Student: The target is a divalent cation tolerance protein from Cohaesibacter, possibly just one domain of it: MDNKFDAECLFVYGTCPDAEVGKAIARALLDARLVACVNLLPGMISLFRWDGKVEEAAEVAFIAKTSKSRMPAVKALFEKHHPYEEPALIALPVADGLPGFLSWVISETADPSPDAG

The starting antibody Fv is: VH: DVQLQESGPSLVKPSQTLSLTCSVTGDLKGINYLSWIRKFPGNRLEYMGFVKYSGKTYYNPSLKSRISITRDTSKNQYYLDLNSVTTEDTATYYCANDLGDYWGQGTLVTVSA VL: DIVLTQSPATLSVTPGNSVSLSCRASQSVDGLLHWYQQKSHESPRLLIKYATNLVSGIPSRFSGSGSGTDFTLSINSVETEDFGMYFCQQLYGPPETFGGGTKLEIK

All structures and changes in binding here come from prediction, not measurement.

What does H:L99F do?

Tutor: It is predicted to be beneficial. H: and L: mark the antibody's heavy and light chains, each numbered sequentially, and unprefixed residues are the target's. In CDR-H3, leucine only grazes H81, whereas phenylalanine rests against it, probably because a flat ring suits the histidine. H:F50 loses contact with K80, but this variant becomes the parent sequence.

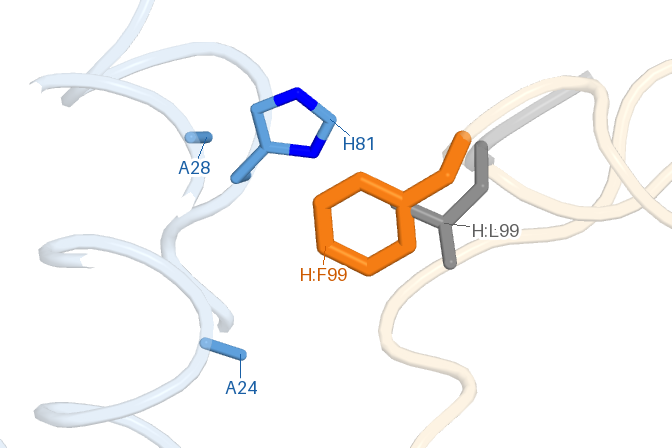
H:L99F near A24, A28 and H81, with the old side chain gray, the new one orange and target residues blue. The close-ups each come from a single predicted structure, whose polar contacts are dashed; the description keeps to bonds found in a majority of the models.

Student: What about L:G31R, in CDR-L1?

Tutor: This is predicted to stabilize the complex, and it is kept. Glycine makes no lasting contact. Arginine forms a salt bridge with D111, lies against R33 and hydrogen bonds to the backbone of R33, T109 and A110. These gains apparently outweigh the nearby positive charges of R33 and R70.

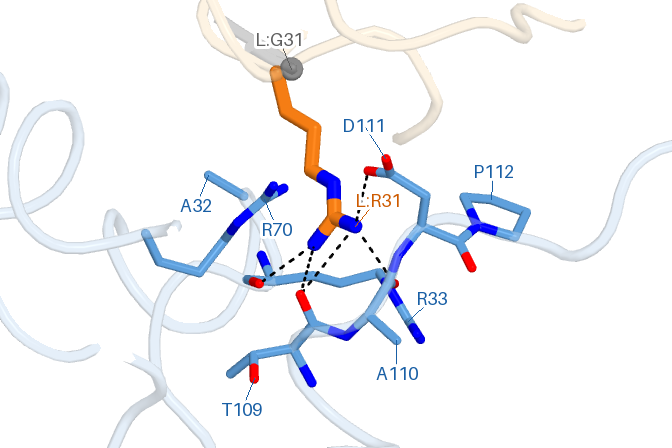
L:G31R among R33, R70, T109, A110 and D111.

Student: And L:Y92F, in CDR-L3?

Tutor: The change is predicted to be neutral, so the parent sequence stands. Tyrosine touches A73, and phenylalanine touches both P72 and A73. The hydroxyl seems dispensable on this nonpolar patch.

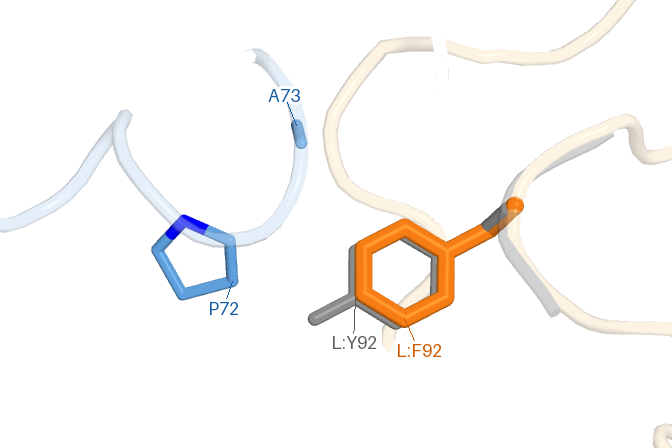
L:Y92F beside P72 and A73.

Student: How does its neighbor, L:L91Q, fare?

Tutor: It is predicted to be neutral and is not kept. Leucine leans on K80, while glutamine just brushes H81. New heavy-chain contacts with K80, P83 and Y84 may offset the loss.

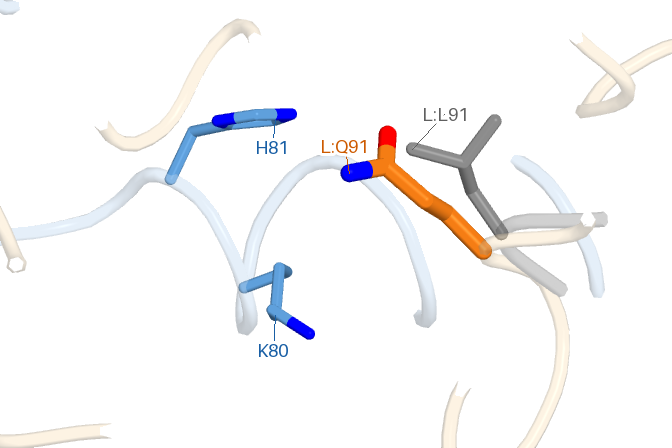
L:L91Q near K80 and H81.

Student: What if H:N32I, H:D98Y and L:R31D come together?

Tutor: They are predicted to be strongly deleterious. No reliable binding pose emerges, so the new contacts are unknown. The changes remove the hydrogen bond from H:N32, in CDR-H1, to the H81 backbone, add bulk in CDR-H3 near K80, and put an acid where arginine paired with D111. Repulsion there is plausible, but no single change can be blamed.

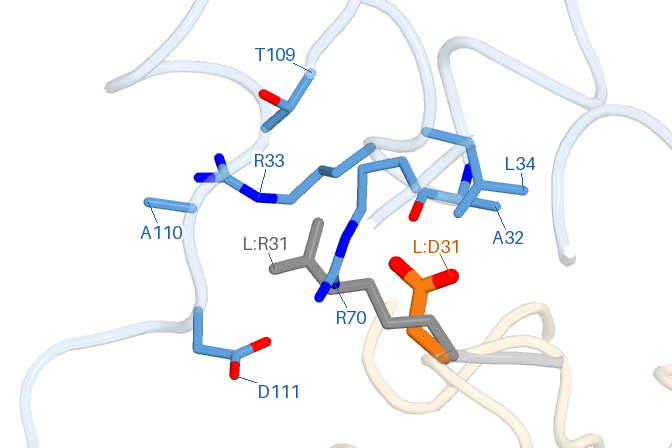
L:R31D near R33, R70 and D111, with the variant laid onto the earlier design's pose.

Student: What happens with L:Y50M, in CDR-L2?

Tutor: It is predicted to destabilize the complex. Tyrosine covers A28, D31, A32 and L77, and methionine keeps all but A28. A flexible chain probably fits these helical surfaces less well than the broad ring.

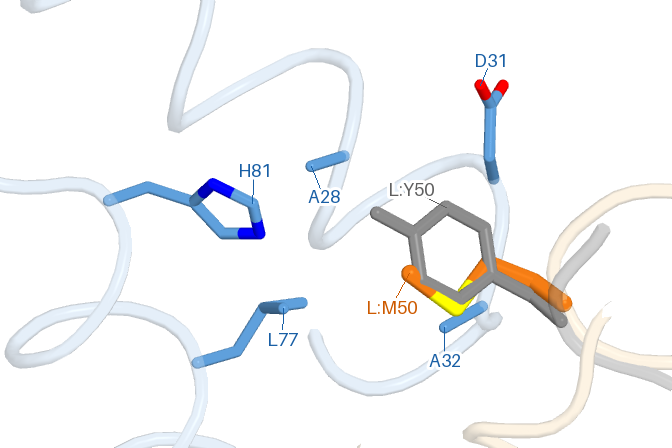
L:Y50M facing A28, D31, A32 and L77.

Student: How about H:D98S, L:L91V and L:Y92F?

Tutor: The combination is predicted to be beneficial and becomes the parent sequence. L:F92 spans P72, A73 and A76, and H:I31 in CDR-H1 gains V21, A24 and I25. Serine, like aspartate, hardly reaches K80 or H81, valine draws back from K80, and H:N32 loses its hydrogen bond. L:Y92F was neutral alone, so the other changes probably contribute, though their shares are unclear.

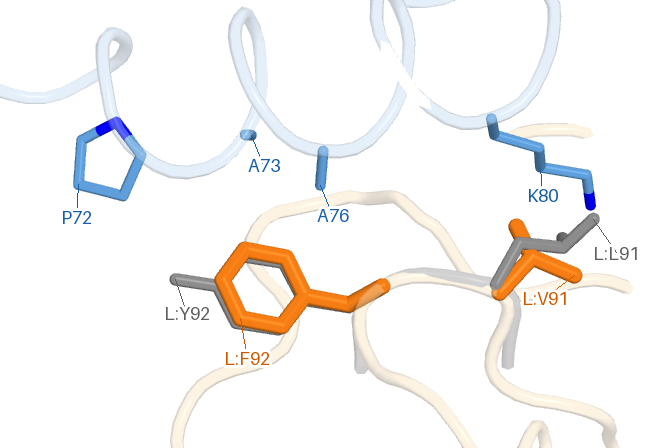
L:Y92F and L:L91V with P72, A73, A76 and K80.

Student: What do H:Y33W, H:F99I, L:Y50E and L:F92L do?

Tutor: Together they are predicted to destabilize the complex greatly. In CDR-H1, tryptophan touches K80 and H81 but lacks tyrosine's hydrogen bond to the K80 backbone. H:I99 loses H81, L:E50 retains only A32, and L:L92 only A73. Giving up three aromatic rings likely leaves the surface poorly covered.

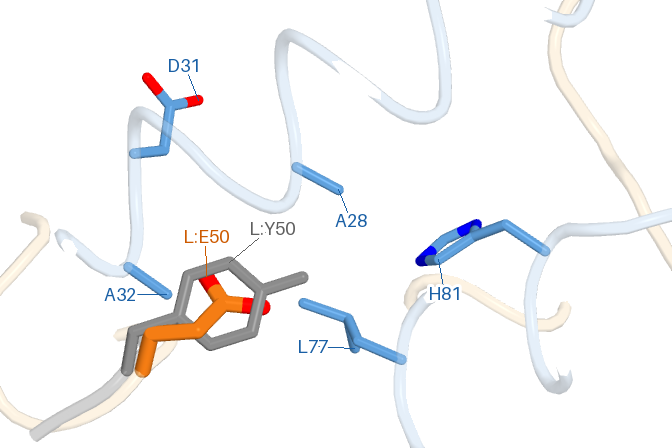
L:Y50E near A28, D31, A32 and L77.

Student: And H:K52D, H:S54I and H:K56N in CDR-H2, with L:Y50H?

Tutor: This variant is predicted to be highly deleterious, and its pose is too uncertain to interpret. In the parent sequence, H:K52 hydrogen bonds to the backbone of E79, K80 and H82, and H:S54 to that of P83, while H:K56 touches E85. Aspartate cannot donate lysine's bonds to the carbonyls at this helix end. That may matter, but so may the other changes, including the smaller ring at L:50.

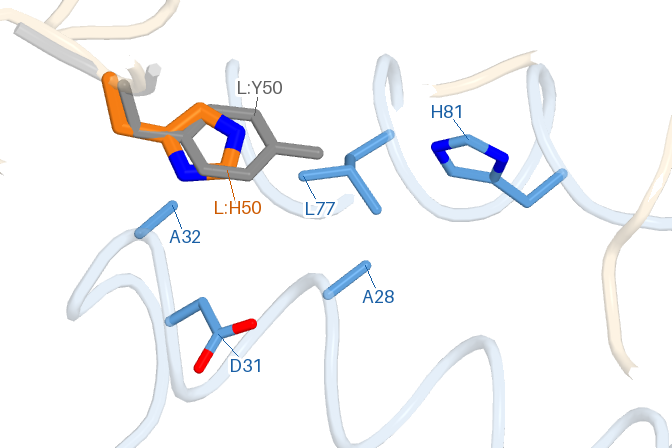
L:Y50H near A28, D31, A32 and L77.

Student: What comes of L:R31L, L:F92L and L:E96Y?

Tutor: They are predicted to destabilize the complex. L:L31 touches R33 and P112 but cannot make arginine's hydrogen bonds or its salt bridge with D111. L:L92 merely skims A76. In CDR-L3, L:Y96 trades a salt bridge with K80 for simple packing. Any of these losses could contribute.

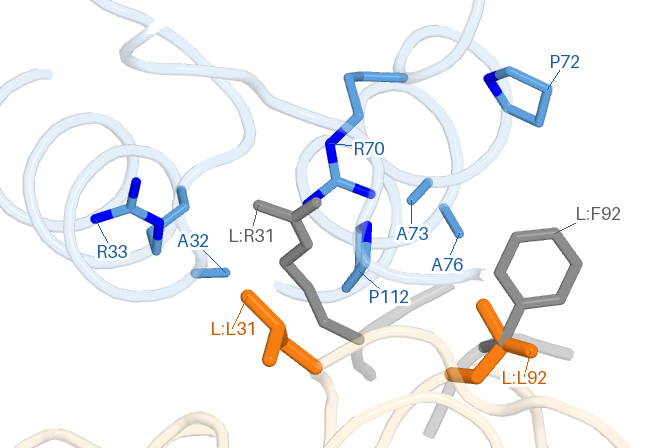
L:R31L and L:F92L with R33, P72, A73, A76 and P112.

Student: What about H:N32L alone?

Tutor: It is predicted to be deleterious. Asparagine has no stable contact in this parent sequence, and leucine reaches H81. However, neighboring H:I31 loses V21, A24 and I25, which may cost more than leucine gains.

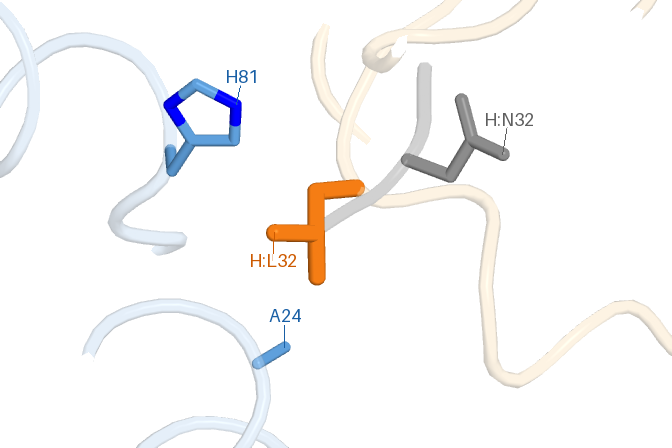
H:N32L beside A24 and H81.

Student: How do H:Y33F, L:Y50L and L:T52R fare?

Tutor: The set is predicted to be strongly deleterious. In CDR-L2, arginine adds a salt bridge with D111 and a hydrogen bond to the P112 backbone, where threonine scarcely touched. But H:F33 cannot hydrogen bond to K80, L:L50 gains A28 while losing D31 and L77, and L:R31 loses contacts with R33. The new charge pair does not appear to compensate.

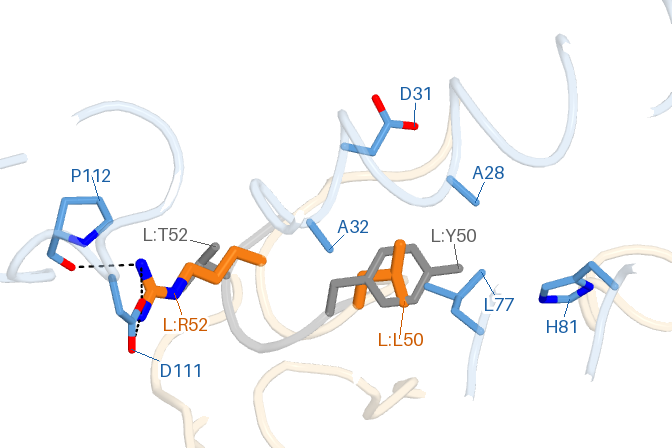
L:Y50L and L:T52R with A28, D31, A32, L77, D111 and P112.

Student: And H:I31F, H:Y33W, L:R31I and L:L32M?

Tutor: These are predicted to destabilize the complex severely. The pose moves, and H:F31 makes none of isoleucine's contacts with V21, A24, I25 and H81. H:W33 touches K80 without the hydrogen bond. In CDR-L1, L:I31 keeps only A32, and L:M32 keeps L77 but loses A73. With both chains disturbed, the cause cannot be narrowed down.

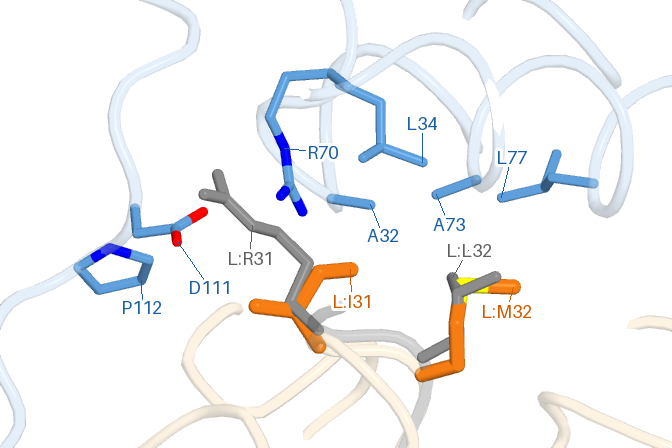
L:R31I and L:L32M near A32, R70, A73, L77 and D111.

Student: What of H:I31L, H:Y33M, L:L32R and L:Y50E?

Tutor: A large destabilization of the complex is predicted, again with a shifted pose. H:L31 loses isoleucine's contacts, and H:M33 only packs against K80. L:R32 leaves A73 and barely reaches L77, while L:E50 loses L77 and sits against the acidic D31. Charged side chains probably suit this largely nonpolar patch poorly.

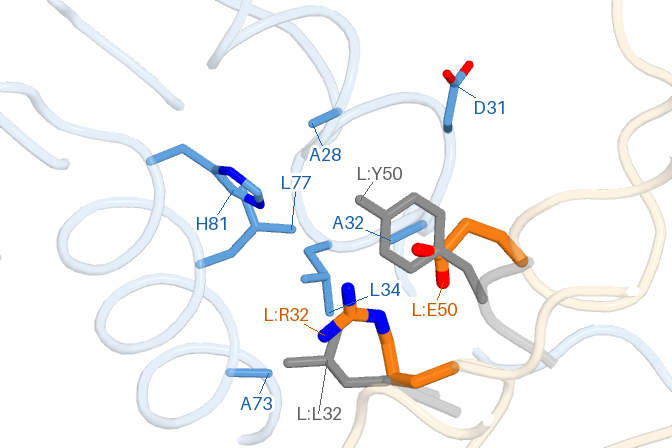
L:Y50E and L:L32R with D31, A32, A73 and L77.

Student: What happens with H:N32L, H:K56I, L:P94K and L:P95N?

Tutor: They are predicted to stabilize the complex and are all carried forward. H:I56 touches Y84 as well as E85. In CDR-L3, where neither proline had a steady contact, L:K94 forms a salt bridge with E79, while L:N95 still has none. H:L32 rests on A24 and H81, and H:I31 again loses V21, A24 and I25. Since H:N32L was deleterious alone, the other changes probably compensate for it or alter its setting.

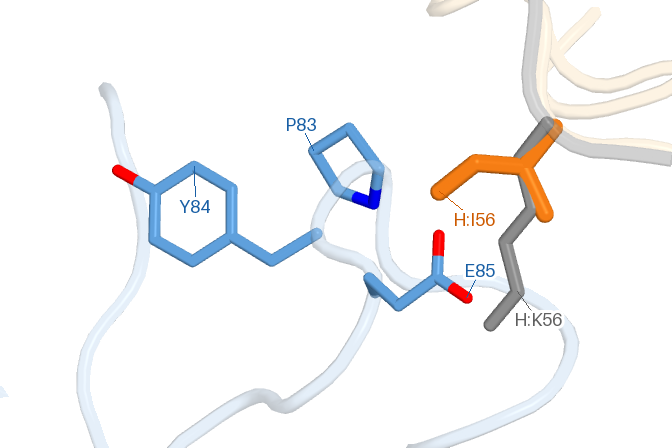
H:K56I beside P83, Y84 and E85.

Student: And H:S54Y, H:S98N, L:R31D and L:L32P?

Tutor: This variant is predicted to be very deleterious. H:Y54 touches P83 and Y84 but gives up serine's hydrogen bond, and H:N98, like serine, only grazes H81. L:D31 pairs with R70 but sits near the like-charged D111 and loses arginine's bonds. L:P32 abandons L34 and A73, and L:D30 loses its salt bridge with R70. The disruption of CDR-L1 is a likely contributor.

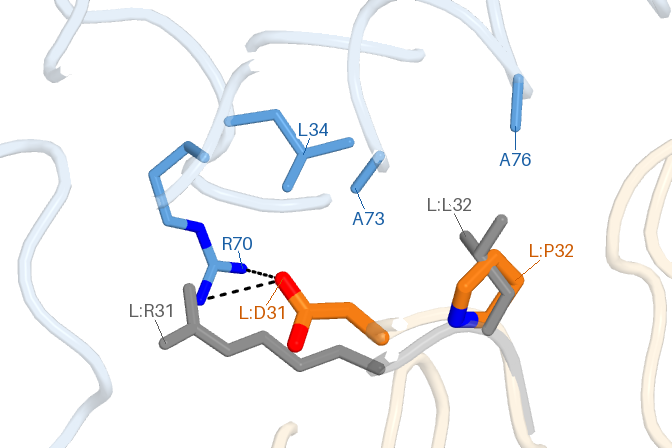
L:R31D and L:L32P near L34, R70, A73 and A76, with the old binder laid onto the new pose.

Student: Which design is best overall?

Tutor: The one combining H:N32L, H:K56I, H:D98S, H:L99F, L:G31R, L:L91V, L:Y92F, L:P94K and L:P95N. It has a confidently modelled interface and is predicted to bind far better than the start.

Its sequence is: VH: DVQLQESGPSLVKPSQTLSLTCSVTGDLKGILYLSWIRKFPGNRLEYMGFVKYSGITYYNPSLKSRISITRDTSKNQYYLDLNSVTTEDTATYYCANSFGDYWGQGTLVTVSA VL: DIVLTQSPATLSVTPGNSVSLSCRASQSVDRLLHWYQQKSHESPRLLIKYATNLVSGIPSRFSGSGSGTDFTLSINSVETEDFGMYFCQQVFGKNETFGGGTKLEIK

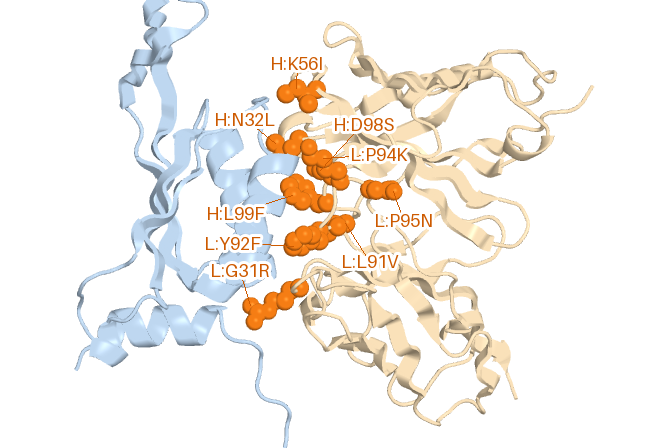
The whole final complex, with the target pale blue, the binder pale orange and side chains that differ from the start as orange spheres.

Student: So what does this target want from a binder?

Tutor: From single changes, the predictions favor phenylalanine at H:99 against H81, arginine at L:31 reaching D111 and the nearby backbone, and tyrosine at L:50 over A28, D31 and A32. At L:92, either phenylalanine or tyrosine serves for P72 and A73.

Less directly, they favor tyrosine at H:33 against K80, hydrogen bond donors at H:52 and H:54 for the backbone from E79 to P83, and nonpolar side chains at L:32 near A73 and H:56 near Y84. The best design also pairs L:D30 with R70, L:K94 with E79 and L:E96 with K80.

They argue against replacing L:Y50 or L:R31, especially with acids, against shrinking the rings at H:99 and L:92, and against making H:N32L on its own. Much of this rests on combined changes, so individual contributions remain uncertain.